Binding a strand edge on an acyl-CoA thioesterase

How does a small protein hold on to a site that offers backbone hydrogen bonds, greasy rings and charged side chains all at once? Polar groups give up water on binding and need new partners, while nonpolar groups need a shape that fits. That is the problem posed by our target, an acyl-CoA thioesterase from Actinomycetes.

Here is the target sequence: MPSFDLPHLVGFEETNLVGNVYFVNYFRWQGRCREMFLKEKAPGVLDEIAHDLKLFTIKCECEYFAEVTAFDQLSIRMSLVDLTQTQIEFQFAYVKIDEKDETEHLIARGRQRVACMRGDGEQAKPARVPECLRQALEPYKAA

And here is the starting design, an 87-residue minibinder: GKIHDDVVTVDVDGRRLALRIRTDLRRVPDPEEPGGTIWAITRTIVAEAADSDNPSLEDLAPFAPYDMADLLEEAGFDEYLERLRRE

Predicted structure:
């Protein structure tokens, strides 16, 4: 399945008192992956965001299969699962890469639904997904 | 089934956002064993404007600059509070 991959080494600050990752960080990693995707694959969207485009996260979800601790090496893999006129839905695979033999273990799976909006402040309204973003997302369609 | 359902409110620049957080225990396909299943904890967060009787997507625009994780942390919802409830 084609994906945009973000490597991430888990830090101490991302763990709770018992050593496990705070669940909110899984959602923070979704946002980071999206930010890096925009920067690397759709930089024209960043110019639009600087003007009046807004990407609002309506809903996010994460399923947790295994615990993650500090210094685990992750690959966070983002795919496109739905693209409408005004909304985008992403899927995320959180993959732990074993330090010893580089085998991969799926430790969590996520989803995020984003609405495109335009306008200033309280006047913002739903807007079409920009063409440059639509084109950048096309190679990442899930099968 | 559903383990936990909560609503936390965040105030940003005088506007209130409700975050509906649902924790489920679900039987899902096993990523390591084709055809098998495992139990997984699922957390789903949905944003809704709190200051409107009939909220719409447009009411969420003021919150667009903020990451969902930042909003959750601002609301004080985390794994520690949930663990305390189970104990």
């Amino acid at each position: 399945m084609p994906s945009f991959d973000l490597p991430h080494l888990v830090g101490f600050e991302e763990t709770n008192l018992v050593g496990n990752v705070y669940f909110v960080n899984y959602f923070r990693w979704q946002g980071r992956c999206r930010e890096m995707f925009l920067k690397e694959k759709a930089p024209g969207v960043l110019d639009e965001i600087a003007h009046d485009l807004k990407l609002f996260t309506i809903k996010c979800e994460c399923e947790y299969f295994a615990e993650v601790t500090a210094f685990d090496q992750l690959s966070i893999r983002m795919s496109l699962v739905d693209l409408t006129q005004t909304q985008i839905e992403f899927q995320f695979a959180y993959v732990k890469i074993d330090e010893k033999d580089e085998t991969e273990h799926l430790i969590a799976r996520g989803r995020q639904r984003v609405a495109c909006m335009r306008g200033d402040g309280e006047q913002a309204k739903p807007a079409r997904v920009p063409e440059c973003l639509r084109q950048a997302l096309e190679p990442y369609k899930a099968a | 089934g559903k383990i936990h359902d909560d609503v936390v409110t965040v105030d940003v620049d005088g506007r209130r956002l409700a975050l509906r957080i649902r924790t489920d225990l679900r039987r899902v396909p096993d990523p390591e064993e084709p055809g098998g299943t495992i139990w997984a904890i699922t957390r789903t967060i949905v944003a809704e404007a709190a200051d409107s009787d009939n909220p719409s997507l447009e009411d969420l625009a003021p919150f667009a600059p903020y990451d969902m994780a930042d909003l959750l942390e601002e609301a004080g919802f985390d794994e520690y509070l949930e663990r305390l409830r189970r104990e």

Every structure and binding effect we discuss is computed, and none is measured.

At the start, the binder's third strand pairs with the target's strand from Ile58 to Tyr64. Its first helix lies by the target's Phe56, and its later helices meet the target's Phe23, Val24 and Arg28. Each step alters the binder and is compared with the best design so far.

We begin with Leu60 to Glu, and the result is a looser predicted binder than the starting design. Leu60, in the first helix, rests against the target's Phe56. Glutamate finds no lasting partner, and the binder's Ala47 loses that ring too. A charge seems a poor substitute for hydrocarbon here, and we keep leucine.

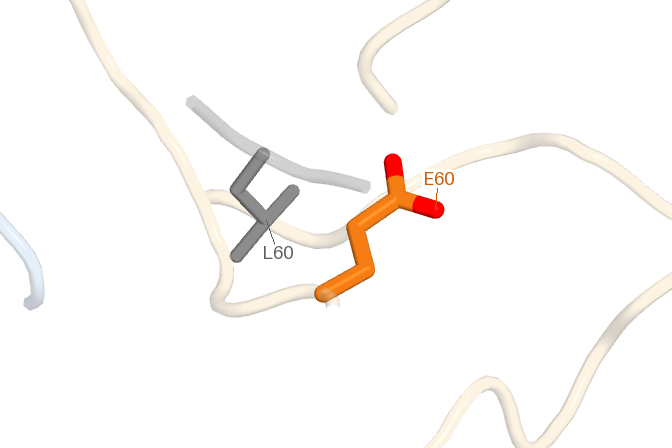
Leu60 to Glu, with the old binder laid onto the new pose and no target residue near enough to draw; in the close-ups, old side chains are gray, new ones orange and target residues blue. Throughout, dashed lines are the polar contacts of just the one model drawn; the text goes by what most predictions agree on, which may be fewer bonds.

If Phe63 to Glu were made, binding would probably be compromised. This residue sits a turn along the same helix and also leans on the target's Phe56. Glutamate makes no consistent contact, so the likely cost is the lost packing between aromatic rings. Phenylalanine stays.

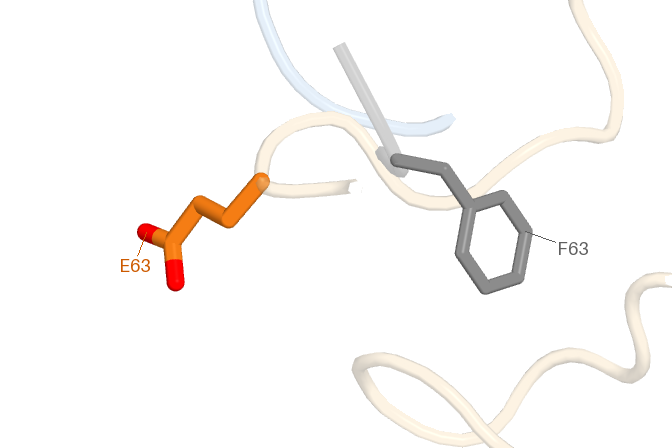
Phe63 to Glu, with the old binder laid onto the new pose and no target residue near enough to draw.

If Pro65 to Gly is made, the binder is expected to bind better. Proline, in the loop after the first helix, has no regular contact with the target, and glycine only grazes the target's Leu55. That hardly explains the gain, though a freer backbone may let the neighboring helices settle. Gly65 joins the best design so far.

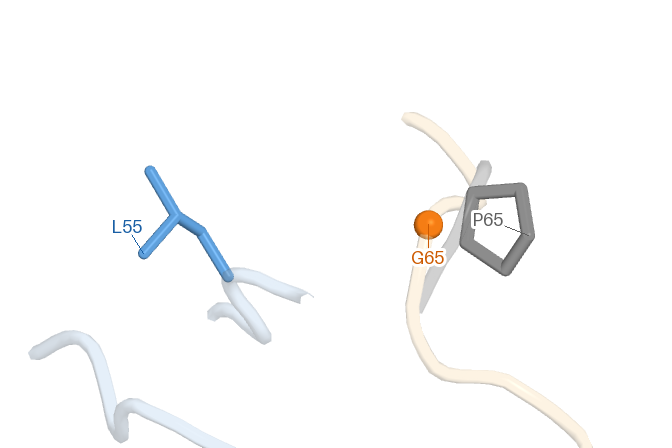
Pro65 to Gly, beside the target's Leu55.

Next we evaluate Ala61 to His, which gives a looser predicted binder. Alanine, in the first helix, fits against the target's loop at Glu122 and Ala124. Histidine keeps those contacts and hydrogen bonds to the backbone of the target's Gly121 and Glu122, but the binder's Arg15 stops packing against Glu122. Perhaps the larger side chain disturbs the fit. We keep alanine.

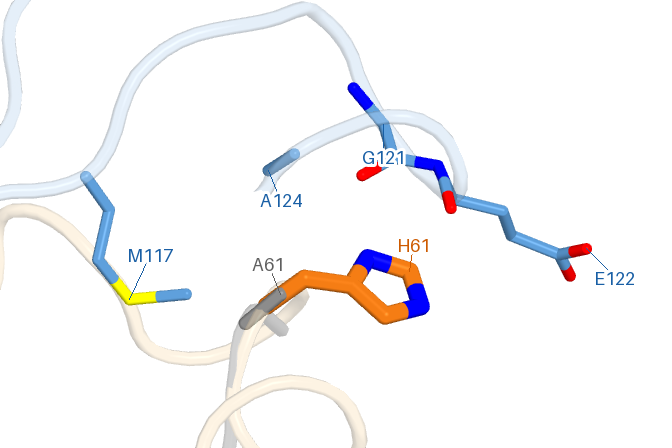
Ala61 to His, with the target's Met117, Gly121, Glu122 and Ala124.

With Ile41 to Lys, predicted binding is essentially untouched. This third-strand residue hydrogen bonds to the target's Tyr64, backbone to backbone. Lysine preserves the bond and adds some packing on the tyrosine. Since the bond needs no particular side chain, the tolerance makes sense. Isoleucine remains.

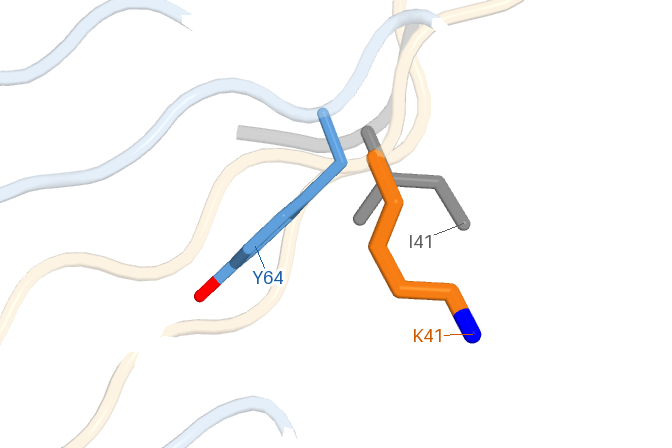
Ile41 to Lys, beside the target's Tyr64.

If we make Ala61 to Asn, the binder is predicted to bind far worse. Asparagine hydrogen bonds to the backbone of the target's Gly121 but gives up alanine's packing on Glu122 and Ala124. The salt bridge from the binder's Arg15 to the target's Glu122 also disappears. Taken with histidine, this suggests that a snug, small residue is worth more here than a new hydrogen bond. Alanine stays.

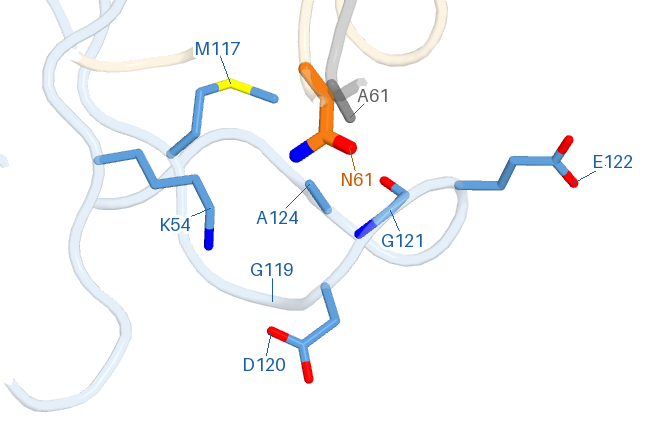
Ala61 to Asn, with the target's Lys54, Met117 and loop residues including Gly121, Glu122 and Ala124.

Now we evaluate Leu60 to Ala, and the modelled binding is looser. Alanine still touches the target's Phe56, but the binder's Phe63 no longer does. Since both glutamate and alanine fall short, the position appears to need nonpolar bulk, and we retain leucine.

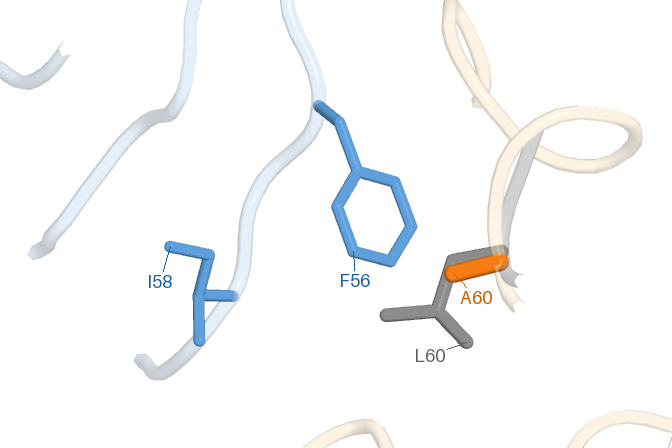
Leu60 to Ala, with the target's Phe56 and Ile58.

Were we to make Asp78 to Glu, binding would probably improve. From the third helix, aspartate touches the target's Tyr22 and Val24 and hydrogen bonds to the backbone of Phe23 and Val24. These residues begin a helix, where exposed backbone NH groups welcome a carboxylate. Glutamate keeps the bonds and the Tyr22 contact, while dropping the packing on Val24. No new contact accounts for the gain, but the longer reach may ease the geometry. We carry Glu78 forward.

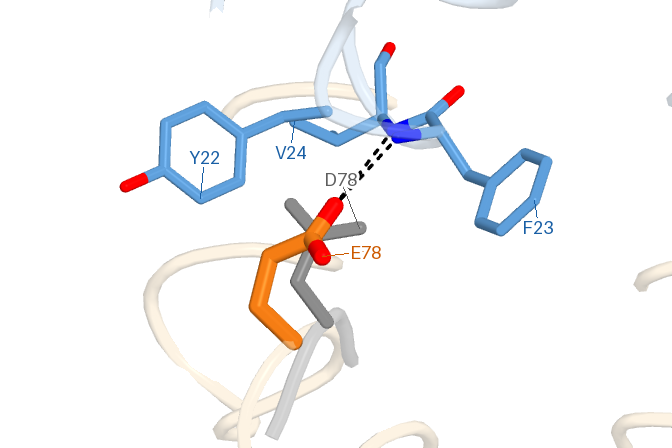
Asp78 to Glu, with the target's Tyr22, Phe23 and Val24.

If Pro31 to Leu and Phe77 to Trp are made together, the binder is expected to bind far worse. In a binder loop, proline touches the target's Phe65 and Leu106, while leucine keeps only Leu106. In the third helix, phenylalanine meets the target's Phe23, Val24 and Phe27, while tryptophan keeps only Phe23. Both larger residues lose packing, so we cannot divide the blame, and we adopt neither.

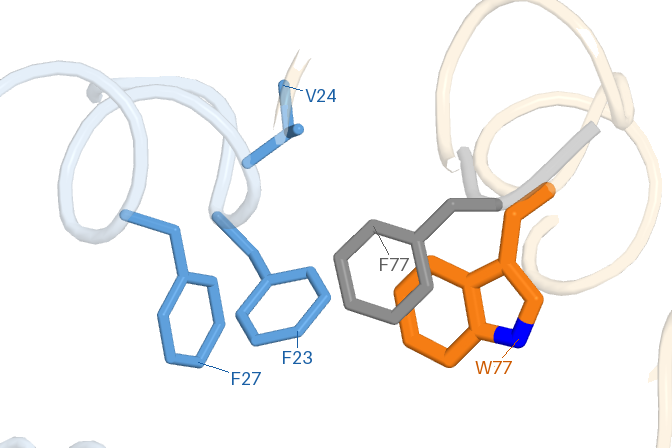
Phe77 to Trp, with the target's Phe23, Val24 and Phe27.

The replacement we evaluate now is Leu72 to Ser, and it yields a much looser predicted binder. Leucine, in the second helix, covers the target's Val24 and Phe27. Serine merely brushes Val24, and the binder's Phe77 loses both residues as well. Leu72 and Phe77 seem to work as a hydrophobic unit that a small polar residue cannot support. Leucine stays.

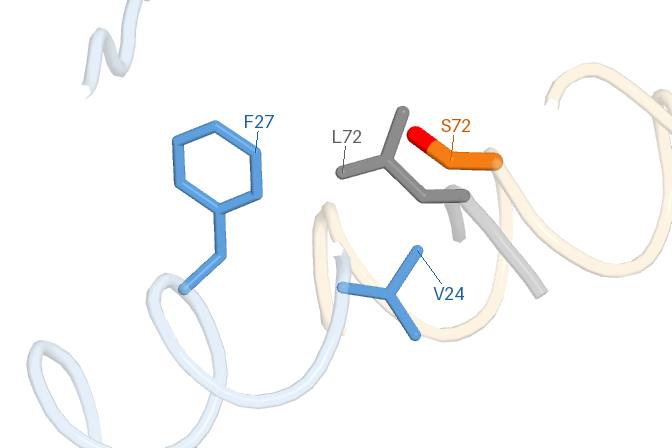
Leu72 to Ser, with the target's Val24 and Phe27.

With Leu57 to His, binding would probably be badly compromised. Leucine, in the first helix, nestles against the target's Ala115 and Pro126. Histidine leaves them for the target's Ile58, and the binder's Leu72 and Phe77 lose some packing farther away. A flat, polar ring plausibly fits this nonpolar spot poorly and shifts the whole binder. We keep leucine.

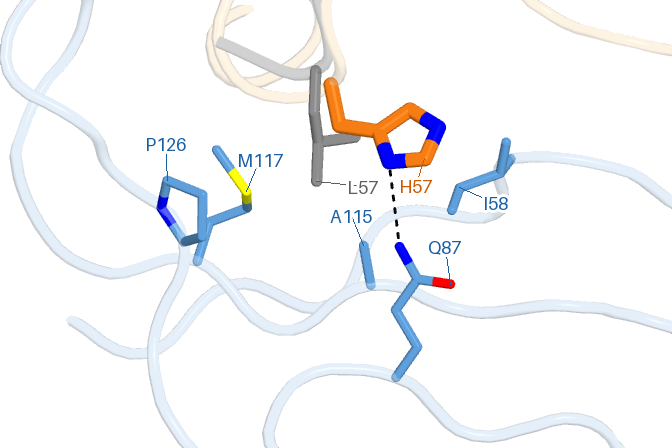
Leu57 to His, with the target's Ile58, Gln87, Ala115, Met117 and Pro126.

If Ala69 to Ser is made, the binder is predicted to bind about equally well. Alanine, in the second helix, lies against the target's Arg28. Serine holds that contact and adds a hydrogen bond, which may do little more than replace a bond to water. Alanine remains.

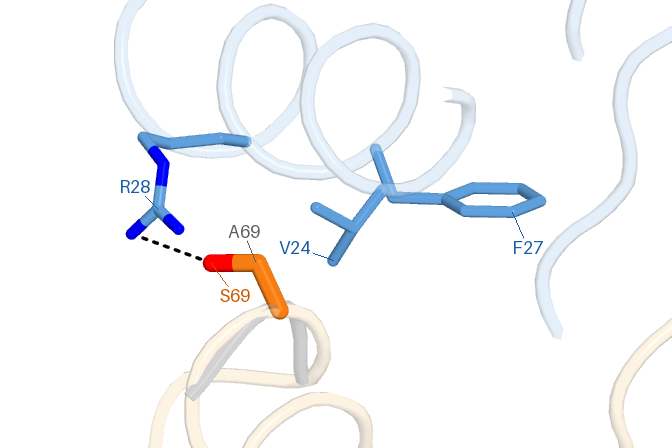
Ala69 to Ser, with the target's Val24, Phe27 and Arg28.

We turn to Val46 to Trp, which gives a looser binder in the model. Both residues pack against the target's Lys59 from the third strand. With tryptophan, however, the binder's Ala47 loses its backbone hydrogen bond to the target's Ile58, and Ala47 and Phe63 both leave the target's Phe56. The bulky ring seems to pry open this end of the strand pairing, so valine stays.

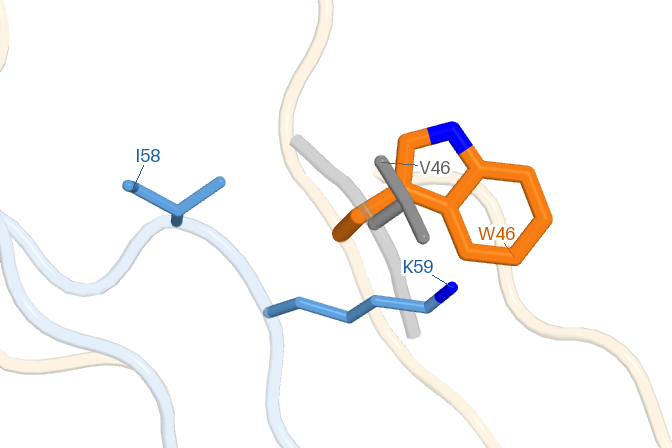
Val46 to Trp, with the target's Ile58 and Lys59.

If Thr42 to Lys and Arg43 to Ile were made together, binding would probably be improved. Both lie in the third strand. Threonine simply touches the target's Glu61, whereas lysine forms a salt bridge with it and reaches Glu63. Isoleucine keeps arginine's backbone bond to the target's Cys62 and its packing on Phe23 and Tyr64, and adds Phe27. The binder's Arg26 also gains a salt bridge to the target's Glu63. A positive charge now faces acids and a hydrocarbon faces rings, though we cannot credit either alone. Both enter the best design so far.

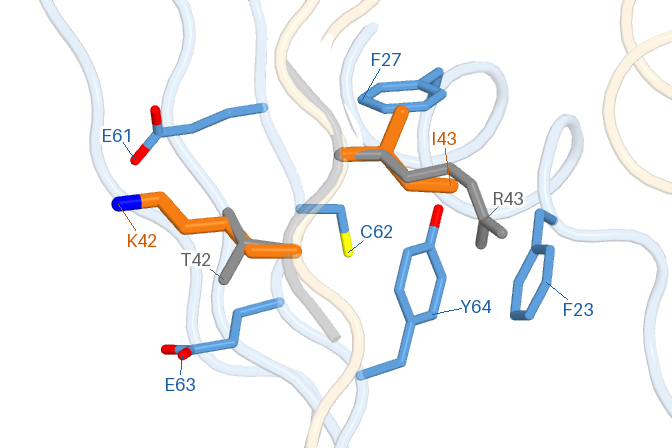
Thr42 to Lys and Arg43 to Ile, with the target's Phe23, Phe27, Glu61, Cys62, Glu63 and Tyr64.

If we then make Ile43 to Ser, the binder is expected to bind about as well. Serine gives up the packing on the target's Phe23, Phe27 and Tyr64 but retains the backbone bond to Cys62. Isoleucine's packing therefore looks dispensable, or is offset by new contacts, such as a salt bridge from the binder's Arg85 to the target's Glu67. We stay with isoleucine.

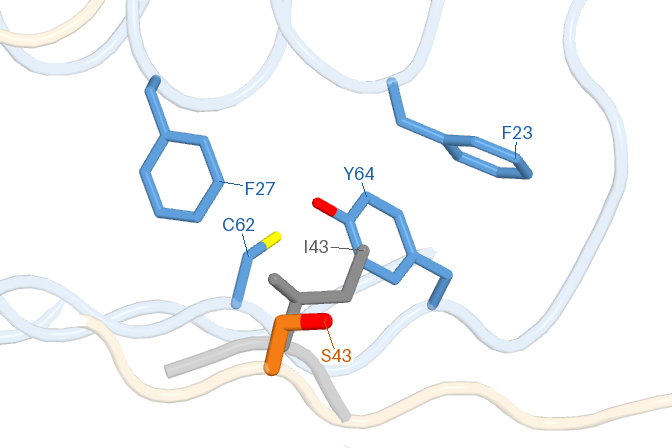
Ile43 to Ser, with the target's Phe23, Phe27, Cys62 and Tyr64.

Evaluating Trp39 to Pro, we get a predicted binder about as tight as the best design so far. Either residue only skims the target's Tyr64 and Phe65 from early in the third strand. Proline often disrupts strands, but this position seems peripheral enough to accept it, despite some lost contacts in the preceding binder loop. Tryptophan remains.

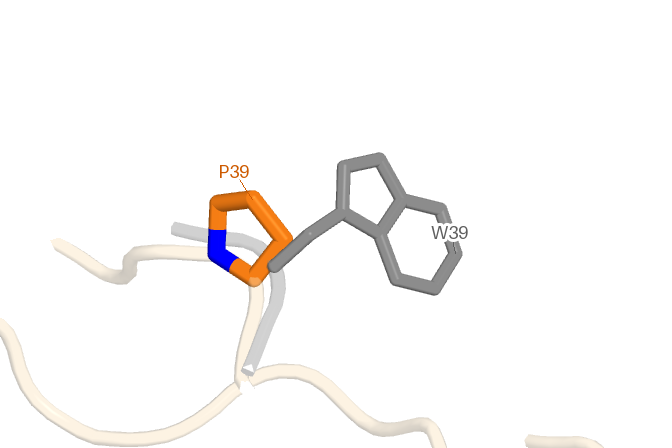
Trp39 to Pro, with no target residue near enough to draw.

Were Lys42 to Thr and Glu78 to Asp made together, predicted binding would be compromised. Threonine touches the target's Glu61 without a salt bridge. Aspartate still meets the target's Tyr22, but this time misses the backbone of Phe23 and Val24. Either loss could matter, and the step cannot separate them. We keep lysine and glutamate.

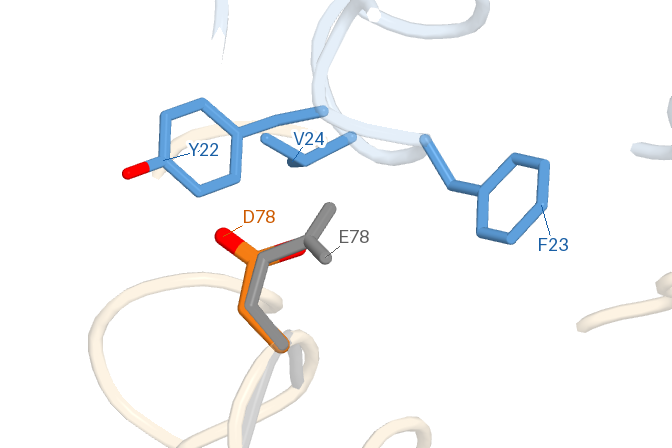
Glu78 to Asp, with the target's Tyr22, Phe23 and Val24.

If Glu78 to Gln is made, the binder is predicted to bind about equally well. Glutamine keeps the packing on the target's Tyr22 and the hydrogen bond to the Val24 backbone, losing the bond to Phe23. It matches glutamate in length, so reach and an accepting oxygen may matter more than charge. Glutamate stays.

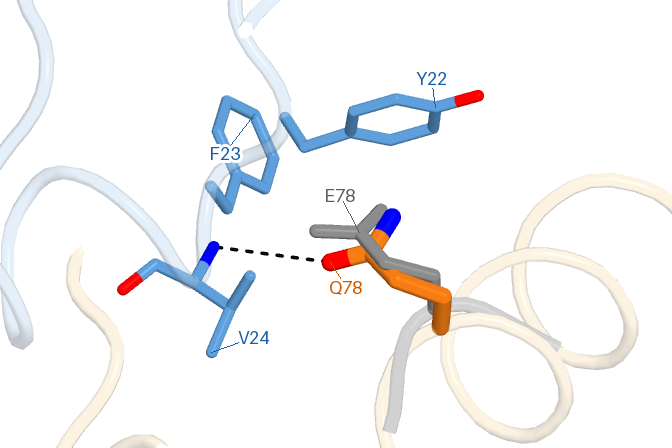
Glu78 to Gln, with the target's Tyr22, Phe23 and Val24.

The best design overall carries Thr42 to Lys, Arg43 to Ile, Pro65 to Gly and Asp78 to Glu. It is predicted to bind far better than the starting design, and its interface is modelled with confidence.

Here is its sequence: GKIHDDVVTVDVDGRRLALRIRTDLRRVPDPEEPGGTIWAIKITIVAEAADSDNPSLEDLAPFAGYDMADLLEEAGFEEYLERLRRE

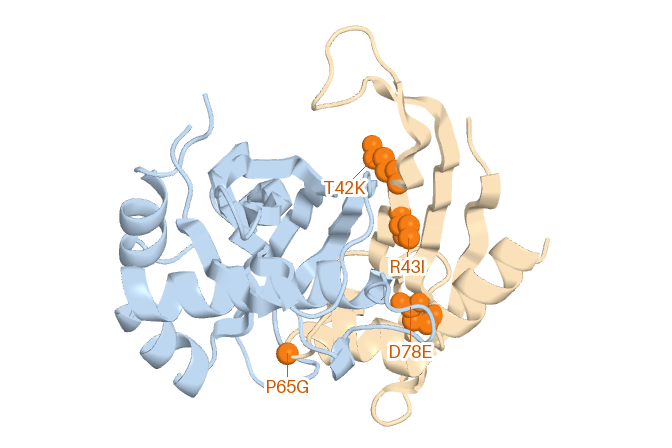
The whole final complex, with the target pale blue, the binder pale orange and the side chains that differ from the start as orange spheres.

So what does this target want? The predictions favor a binder strand paired backbone to backbone with the target's Ile58, Cys60, Cys62 and Tyr64. Along that strand, binder positions 39, 41 and 43 accept the substitutes tried, while 46 prefers compact valine to tryptophan. Lysine at 42 suits the target's Glu61, although it is never tested alone.

Around the strand, the predictions favor well-fitted nonpolar side chains. The binder's Leu60 and Phe63 cover the target's Phe56, and its Leu57 sits against Ala115 and Pro126. Its Leu72 and Phe77 share the target's Val24 and Phe27. They also favor small alanine at binder position 61, glycine at 65, and a long hydrogen bond acceptor, glutamate or glutamine, at 78 to meet the start of the target's helix.

What they advise against is putting charged, polar or undersized residues in place of those leucines and Phe63, or adding bulk at 46 and 61. On this surface, a new hydrogen bond brings no predicted benefit when it comes at the expense of the surrounding fit.